The target was the nucleoid-associated protein from Halanaerobiaceae bacterium.

Target sequence: MDMNNMLEQVNFIREKLAALGEELKTVSIEGTDSNNILTAVVSGNGIVRNYFFNPDQIGSINKENLIQAIVEATNDALKKARKYEIDRKKEIAGNVNIPDMPGLF

Starting nanobody, numbered sequentially along the chain: QVQLVESGGGLVQAGGSLRLSCAASGSISRTGSMGWYRQAPGKQRELVATIDFSGSGKYADSVKGRFTISRDNAKNTVYLQMNSLKPEDTAVYYCRHSQANPDPKIYYWGQGTQVTVSS

All structures and binding outcomes here are computed predictions that only experiments could confirm.

## Variant 1

S98N+K105Y+Y107L, all in the binder's CDR3, ranked far worse than the starting design, which remained the reference. Originally, S98 hydrogen-bonded to target E30, K105 formed a salt bridge with the same glutamate while resting against target F52, and Y107 lay against target P55. The variant could not be placed reliably on the target, so the effect of each mutation was unknown.

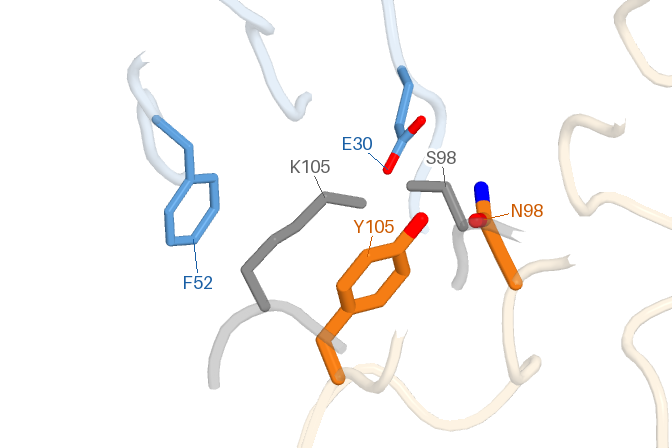
K105Y and S98N overlaid on the reference pose near target E30 and F52, with old side chains gray, new ones orange and target residues blue. Each close-up shows one of several predicted models, with close polar atoms joined by dashes; the text follows the consensus of the predictions, so the two can differ.

## Variant 2

F53Y+K58A+N101L+P102I greatly underperformed the reference in silico and was dropped. In CDR2, F53 had nestled among target I29, K80 and Y84, while K58 had a hydrogen bond to target T32 and a salt bridge to D76, despite the nearby positive charge of K80. The two CDR3 residues had only grazed the target. Alanine cannot make lysine's polar bonds, but without a dependable model that was just one possible cause.

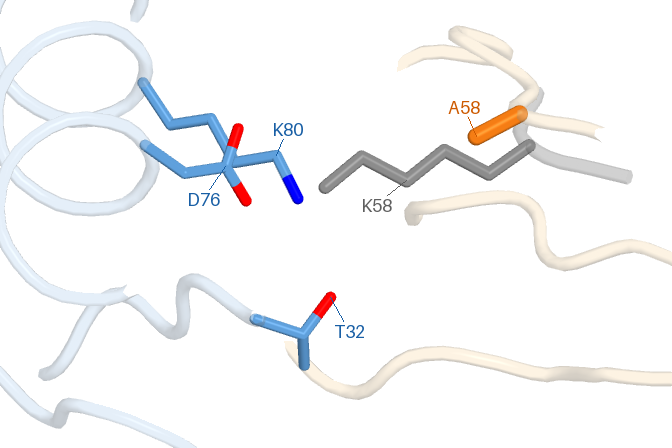
K58A beside target T32, D76 and K80.

## Variant 3

S33K, alone in CDR1, was expected to reduce affinity sharply and was not kept. The serine had made marginal contact with target E30. A lysine there might seem a natural partner for the acid, yet no trustworthy binding mode emerged, and the contacts did not explain the loss.

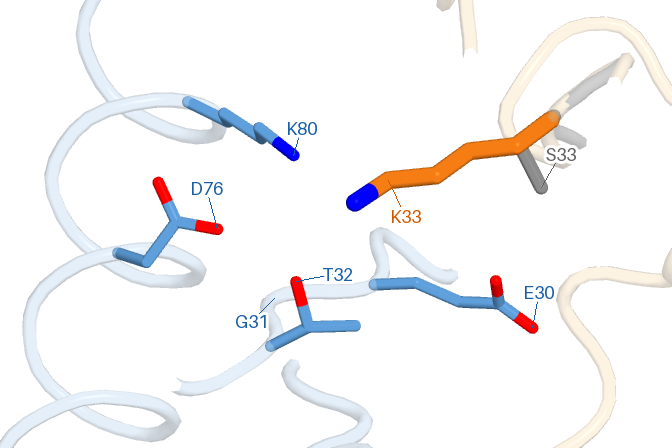
S33K overlaid on the reference pose, with target E30, T32, D76 and K80.

## Variant 4

T31F+S98R+A100Q+P102Y was far inferior by the score, leaving the reference unchanged. T31 in CDR1 had hydrogen-bonded to the backbone of target S28 and fitted against V27, I29 and Y84. In CDR3, S98 had bonded to target E30, A100 had sat against target S28 and E30, and P102 had brushed target F52. Every replacement was larger, so crowding was plausible, although the variant's placement was too uncertain to show it.

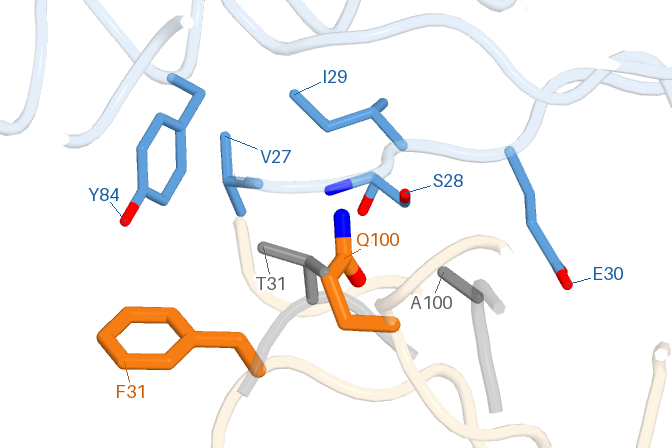
T31F and A100Q superimposed on the reference pose, with target V27 through E30 and Y84.

## Variant 5

R30Y+T31A+F53N ranked much worse and was discarded. All three original binder residues had touched target Y84, with R30 also close to the like-charged target R88. No reliable complex was predicted. Alanine lacks the hydroxyl of T31 and asparagine the ring of F53, so the binder may have lost its fit around target S28, I29 and Y84.

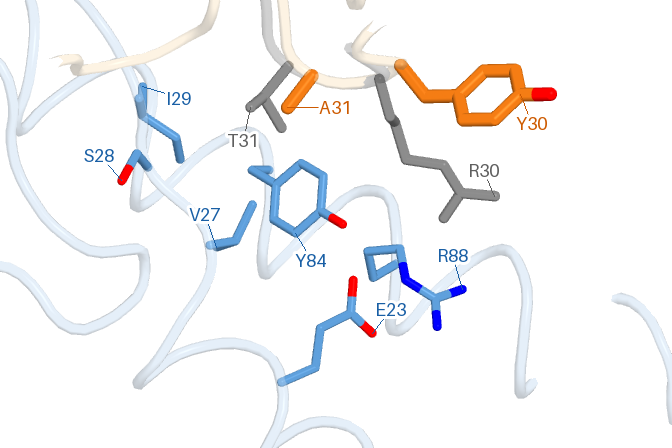
T31A and R30Y on the reference pose, near target S28, I29, Y84 and R88.

## Variant 6

T31L+S98G+K105R also underperformed heavily in silico, and the starting design stayed the reference. Leucine removed the hydroxyl beside the backbone of target S28, and glycine removed the side chain bonded to target E30. Arginine preserved the positive charge that had paired with that glutamate. With no credible pose, these effects could not be separated.

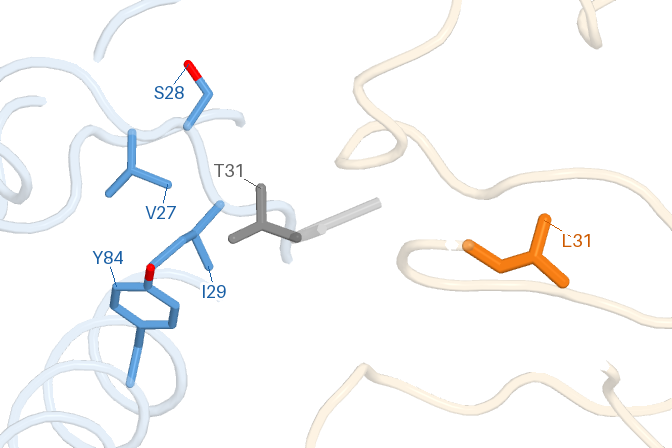
T31L overlaid on the reference pose among target V27, S28, I29 and Y84.

## Variant 7

R30S+S98N+P104E+K105Y ranked better and became the reference. Y105 exchanged the lysine's salt bridge to target E30 for wider packing across target T39, F52 and P55, a largely uncharged patch suited to an aromatic ring. R30S gave up contact with target Y84 but removed a positive charge near R88. Binder N98 only skimmed target E30, as E104 did target F52. Elsewhere, binder R96 gained a salt bridge to target D56, and binder A100 reached target I29.

No single mutation could take the credit. S98N and K105Y had also been in variant 1, so their value apparently depended on the accompanying changes.

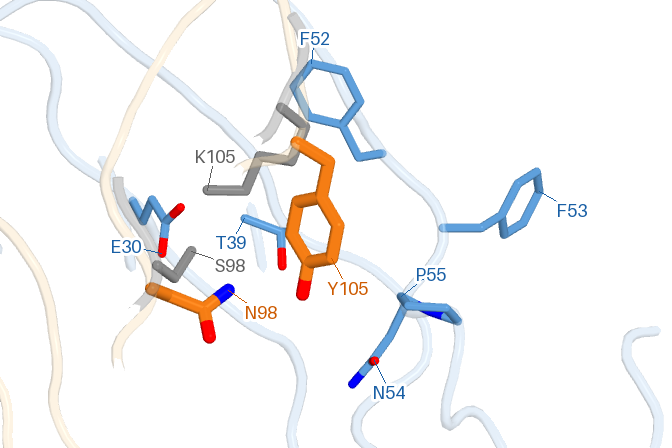
K105Y and S98N with target E30, T39, F52 and P55.

## Variant 8

T31W+S33D+A100V was expected to reduce affinity greatly relative to the new reference and was set aside. Binder T31 and A100 had both fitted against target S28 and I29, where tryptophan and branched valine may have lacked room. S33D also put an acid near target E30. Crowding and repulsion remained conjectures, since the variant had no well-defined pose.

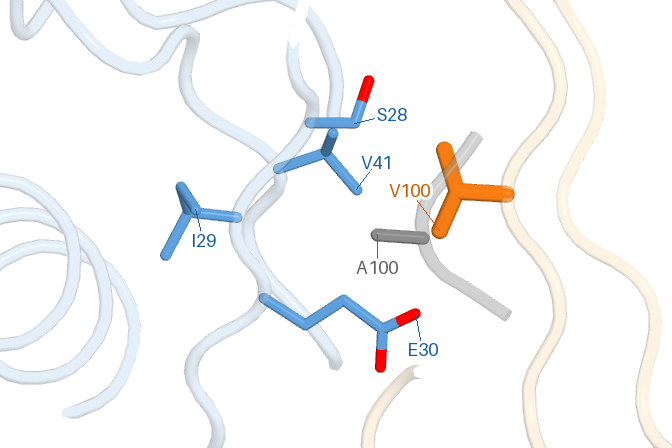
A100V next to target S28, I29, E30 and V41.

## Variant 9

S54Q+A100N+N101T+P102E proved far inferior by the score and was not adopted. Binder S54 had touched target K83. In CDR3, A100 had lain along target S28 to E30, N101 had been peripheral, and P102 had leaned on target R49 while its backbone bonded to N50. Enlarging the alanine or losing proline's rigidity could have disturbed this loop, but the prediction was too uncertain to tell.

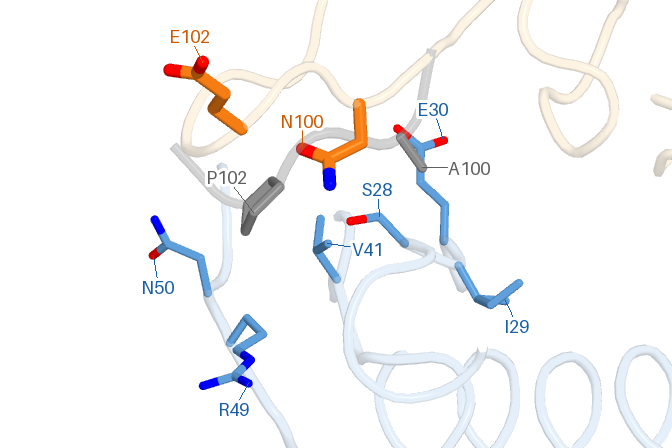
A100N and P102E superimposed on the reference pose, with target S28, E30, R49 and N50.

## Variant 10

With F53I+N98K+E104Y, the design ranked far worse and the reference stood. Of the residues replaced, only F53 had made substantial contact, against target I29, K80 and Y84. Isoleucine is hydrophobic but offers no flat ring to lie against a tyrosine or a lysine's carbon chain. That difference may have mattered, though it was not isolated and no dependable pose was obtained.

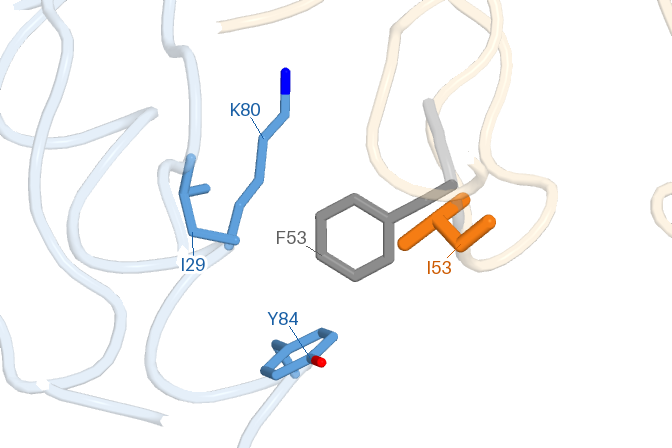
F53I on the reference pose, among target I29, K80 and Y84.

## Variant 11

S33K, now on the variant 7 background, ranked worse and was not retained. The lysine went beyond serine's glancing contact to pack against target E30 and form a salt bridge. Binder Y37 and Y105 gained hydrogen bonds to target D56 and E30, respectively, and binder A100 met target V41.

In CDR2, however, D52 stopped packing on target K80, and K58 lost its salt bridge to target D76 along with its unfavorable proximity to K80. The CDR2 losses may have outweighed the gains.

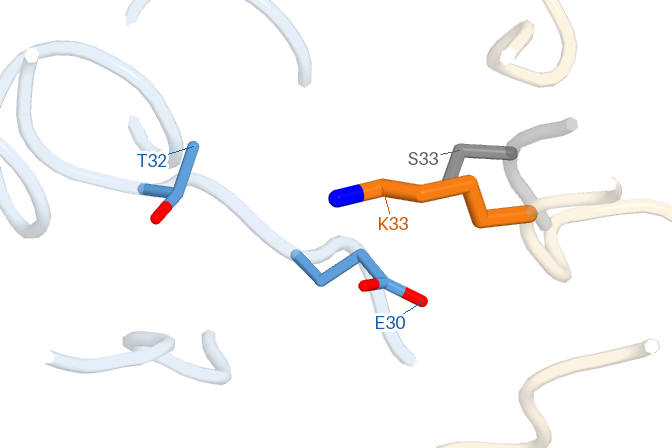
S33K beside target E30 and T32.

## Variant 12

S54L was expected to enhance affinity and was carried into the reference. Serine at this CDR2 position had contacted only target K83, whereas leucine lay against both K80 and K83 on the target helix. Lysines have long nonpolar stems beneath their charged tips, and covering these probably explained the benefit of this single mutation. Binder K58 also gained a hydrogen bond to target T32.

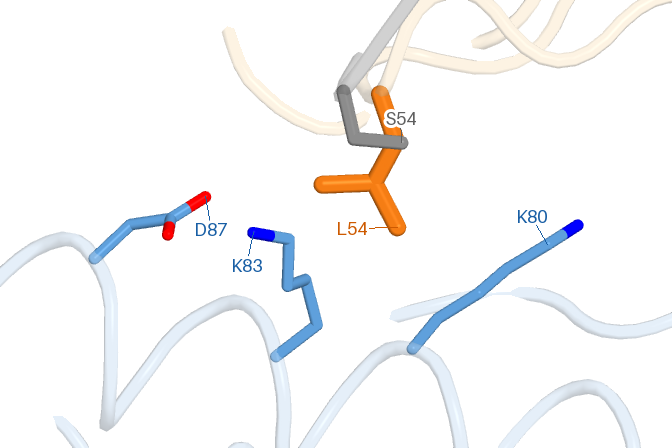
S54L with target K80, K83 and D87.

## Variant 13

S33K+N101G+Y107L outperformed the reference in silico and replaced it. K33 again packed against target E30 and formed a salt bridge, while binder Y105 added packing and a hydrogen bond to the same glutamate. G101 kept the asparagine's faint contacts with target S28, V41 and F52, and L107 took the tyrosine's place on target P55. Binder A100 traded target S28 for V41, D52 lost its packing on target K80, and K58 lost its bond to target T32.

S33K alone had been unfavorable twice. The smaller CDR3 residues or the inherited L54 may have helped accommodate it, but their contributions were not separated.

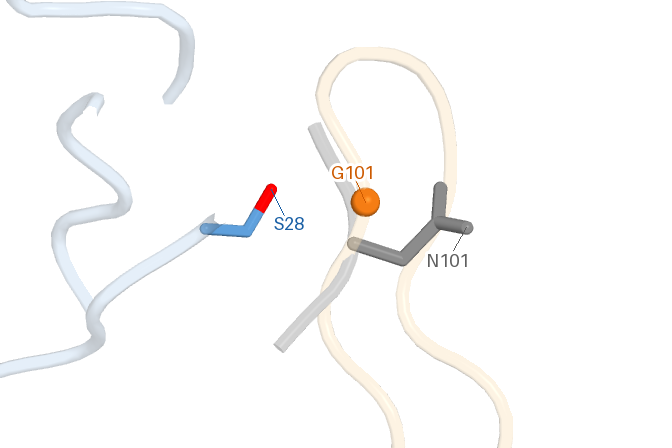
N101G near target S28.

## Variant 14

A100H was far inferior by the score and was rejected. The alanine had rested on target V41. Histidine touched target S28 and E30 as well, but binder K33 lost its salt bridge to that glutamate. The ring probably intruded on the charge pair, a cost its extra contacts did not repay.

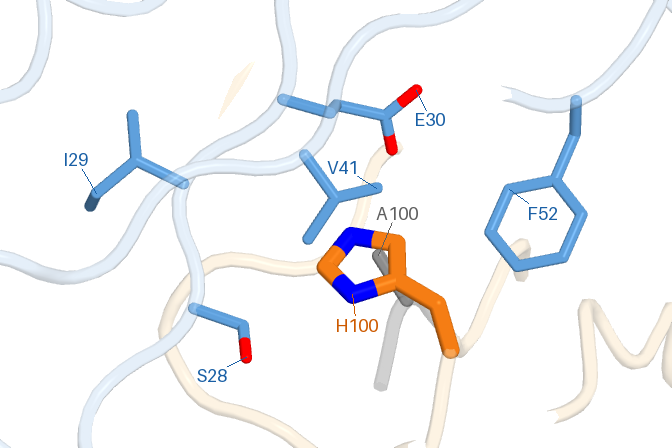
A100H among target S28, E30, V41 and F52.

## Variant 15

R96N+N98Y+G101Y ranked much worse, so variant 13 remained the reference. N96 lost the arginine's salt bridge to target D56. Y98 hydrogen-bonded to that aspartate instead of brushing target E30, and Y101 made only slight contact with target F52. Binder Y37 also stopped packing on target D56, and K33 lost both its packing and its salt bridge with target E30. One new hydrogen bond seemingly could not replace charge pairing at both acids.

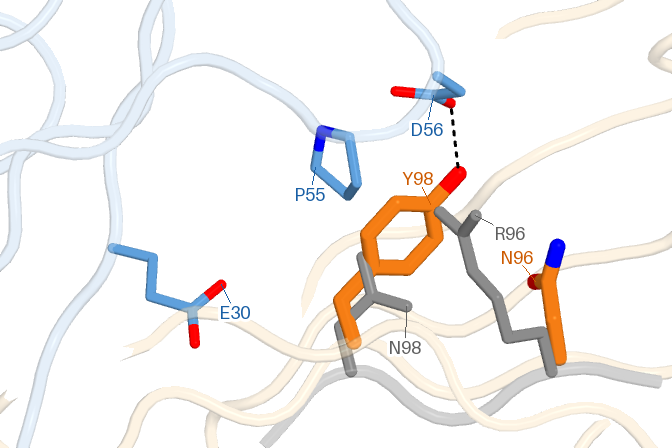
N98Y and R96N with target E30, P55 and D56.

## Variant 16

L54P+N98R+G101S+L107G was expected to reduce affinity substantially and went no further. P54 still touched target K80 and K83, and S101 stayed marginal, but G107 lost target P55. R98 formed a salt bridge to target E30 while binder K33 lost its hold there, suggesting competition for one acid. Binder A100 gained contacts with target E30 and F52, and Y37 lost packing on target D56. No one change could be singled out as the cause.

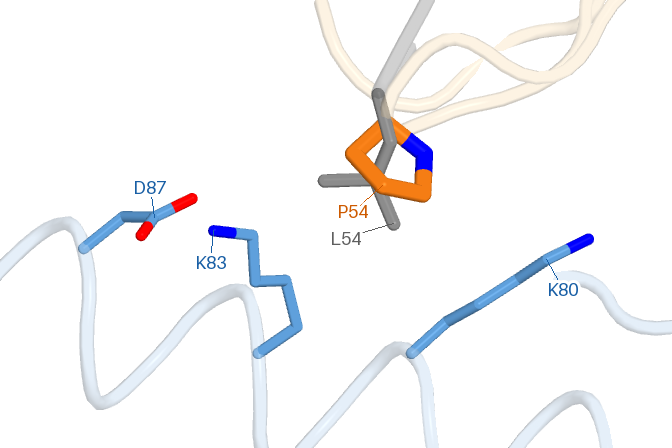
L54P beside target K80, K83 and D87.

## Variant 17

T31V+P102Y+D103T underperformed by a wide margin in silico and was not kept. Valine resembles threonine in shape but has no hydroxyl: V31 touched target S28 without the backbone hydrogen bond and no longer packed on target I29 or Y84. Y102 preserved the backbone bond to target N50, and T103 merely grazed target F52. Binder K33 again disengaged from target E30. The missing hydroxyl may have unsettled CDR1, though the CDR3 mutations could also have contributed.

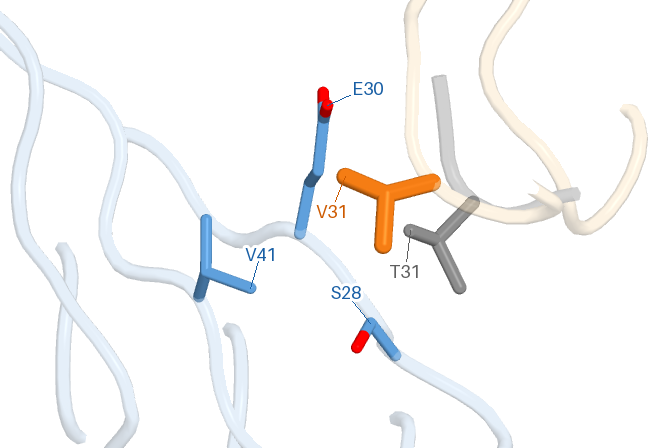
T31V with the old binder overlaid on the new pose, near target S28, E30 and V41.

## The final design and the target's preferences

The best design was variant 13, which carried R30S+S33K+S54L+S98N+N101G+P104E+K105Y+Y107L. It ranked far better than the start, and its interface was predicted with confidence.

Final sequence: QVQLVESGGGLVQAGGSLRLSCAASGSISSTGKMGWYRQAPGKQRELVATIDFLGSGKYADSVKGRFTISRDNAKNTVYLQMNSLKPEDTAVYYCRHNQAGPDEYILYWGQGTQVTVSS

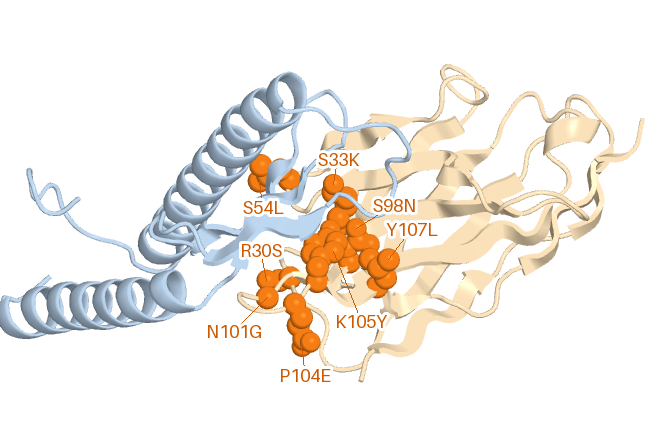
The final complex, with the target pale blue, the binder pale orange and side chains that differ from the start as orange spheres.

Along the target's S28 to E30 strand, the predictions favored threonine at binder position 31, which bonded to the backbone of target S28 and packed on I29 and Y84. They also favored a small alanine at binder 100, against target V41. On the helix, they preferred phenylalanine at binder 53 and leucine at 54 to cover target K80, K83 and Y84, with binder D52 pairing with the charge of K80.

The target's acids were best served by a positive residue and a tyrosine each: binder K33 and Y105 for E30, and binder R96 and framework Y37 for D56. Lysine at 33 was part of an improvement only alongside L54, G101 and L107. Binder Y105 and L107 supplied nonpolar surface for the patch of target T39, F52 and P55, and the backbone of binder P102 bonded to target N50.

The predictions argued against enlarging binder A100 and, from combined mutations only, against replacing T31, F53 or R96 or putting a positive residue at 98. Once the salt bridge from binder K33 to target E30 was in the reference, every variant that lost it ranked far worse, even when it made new contacts.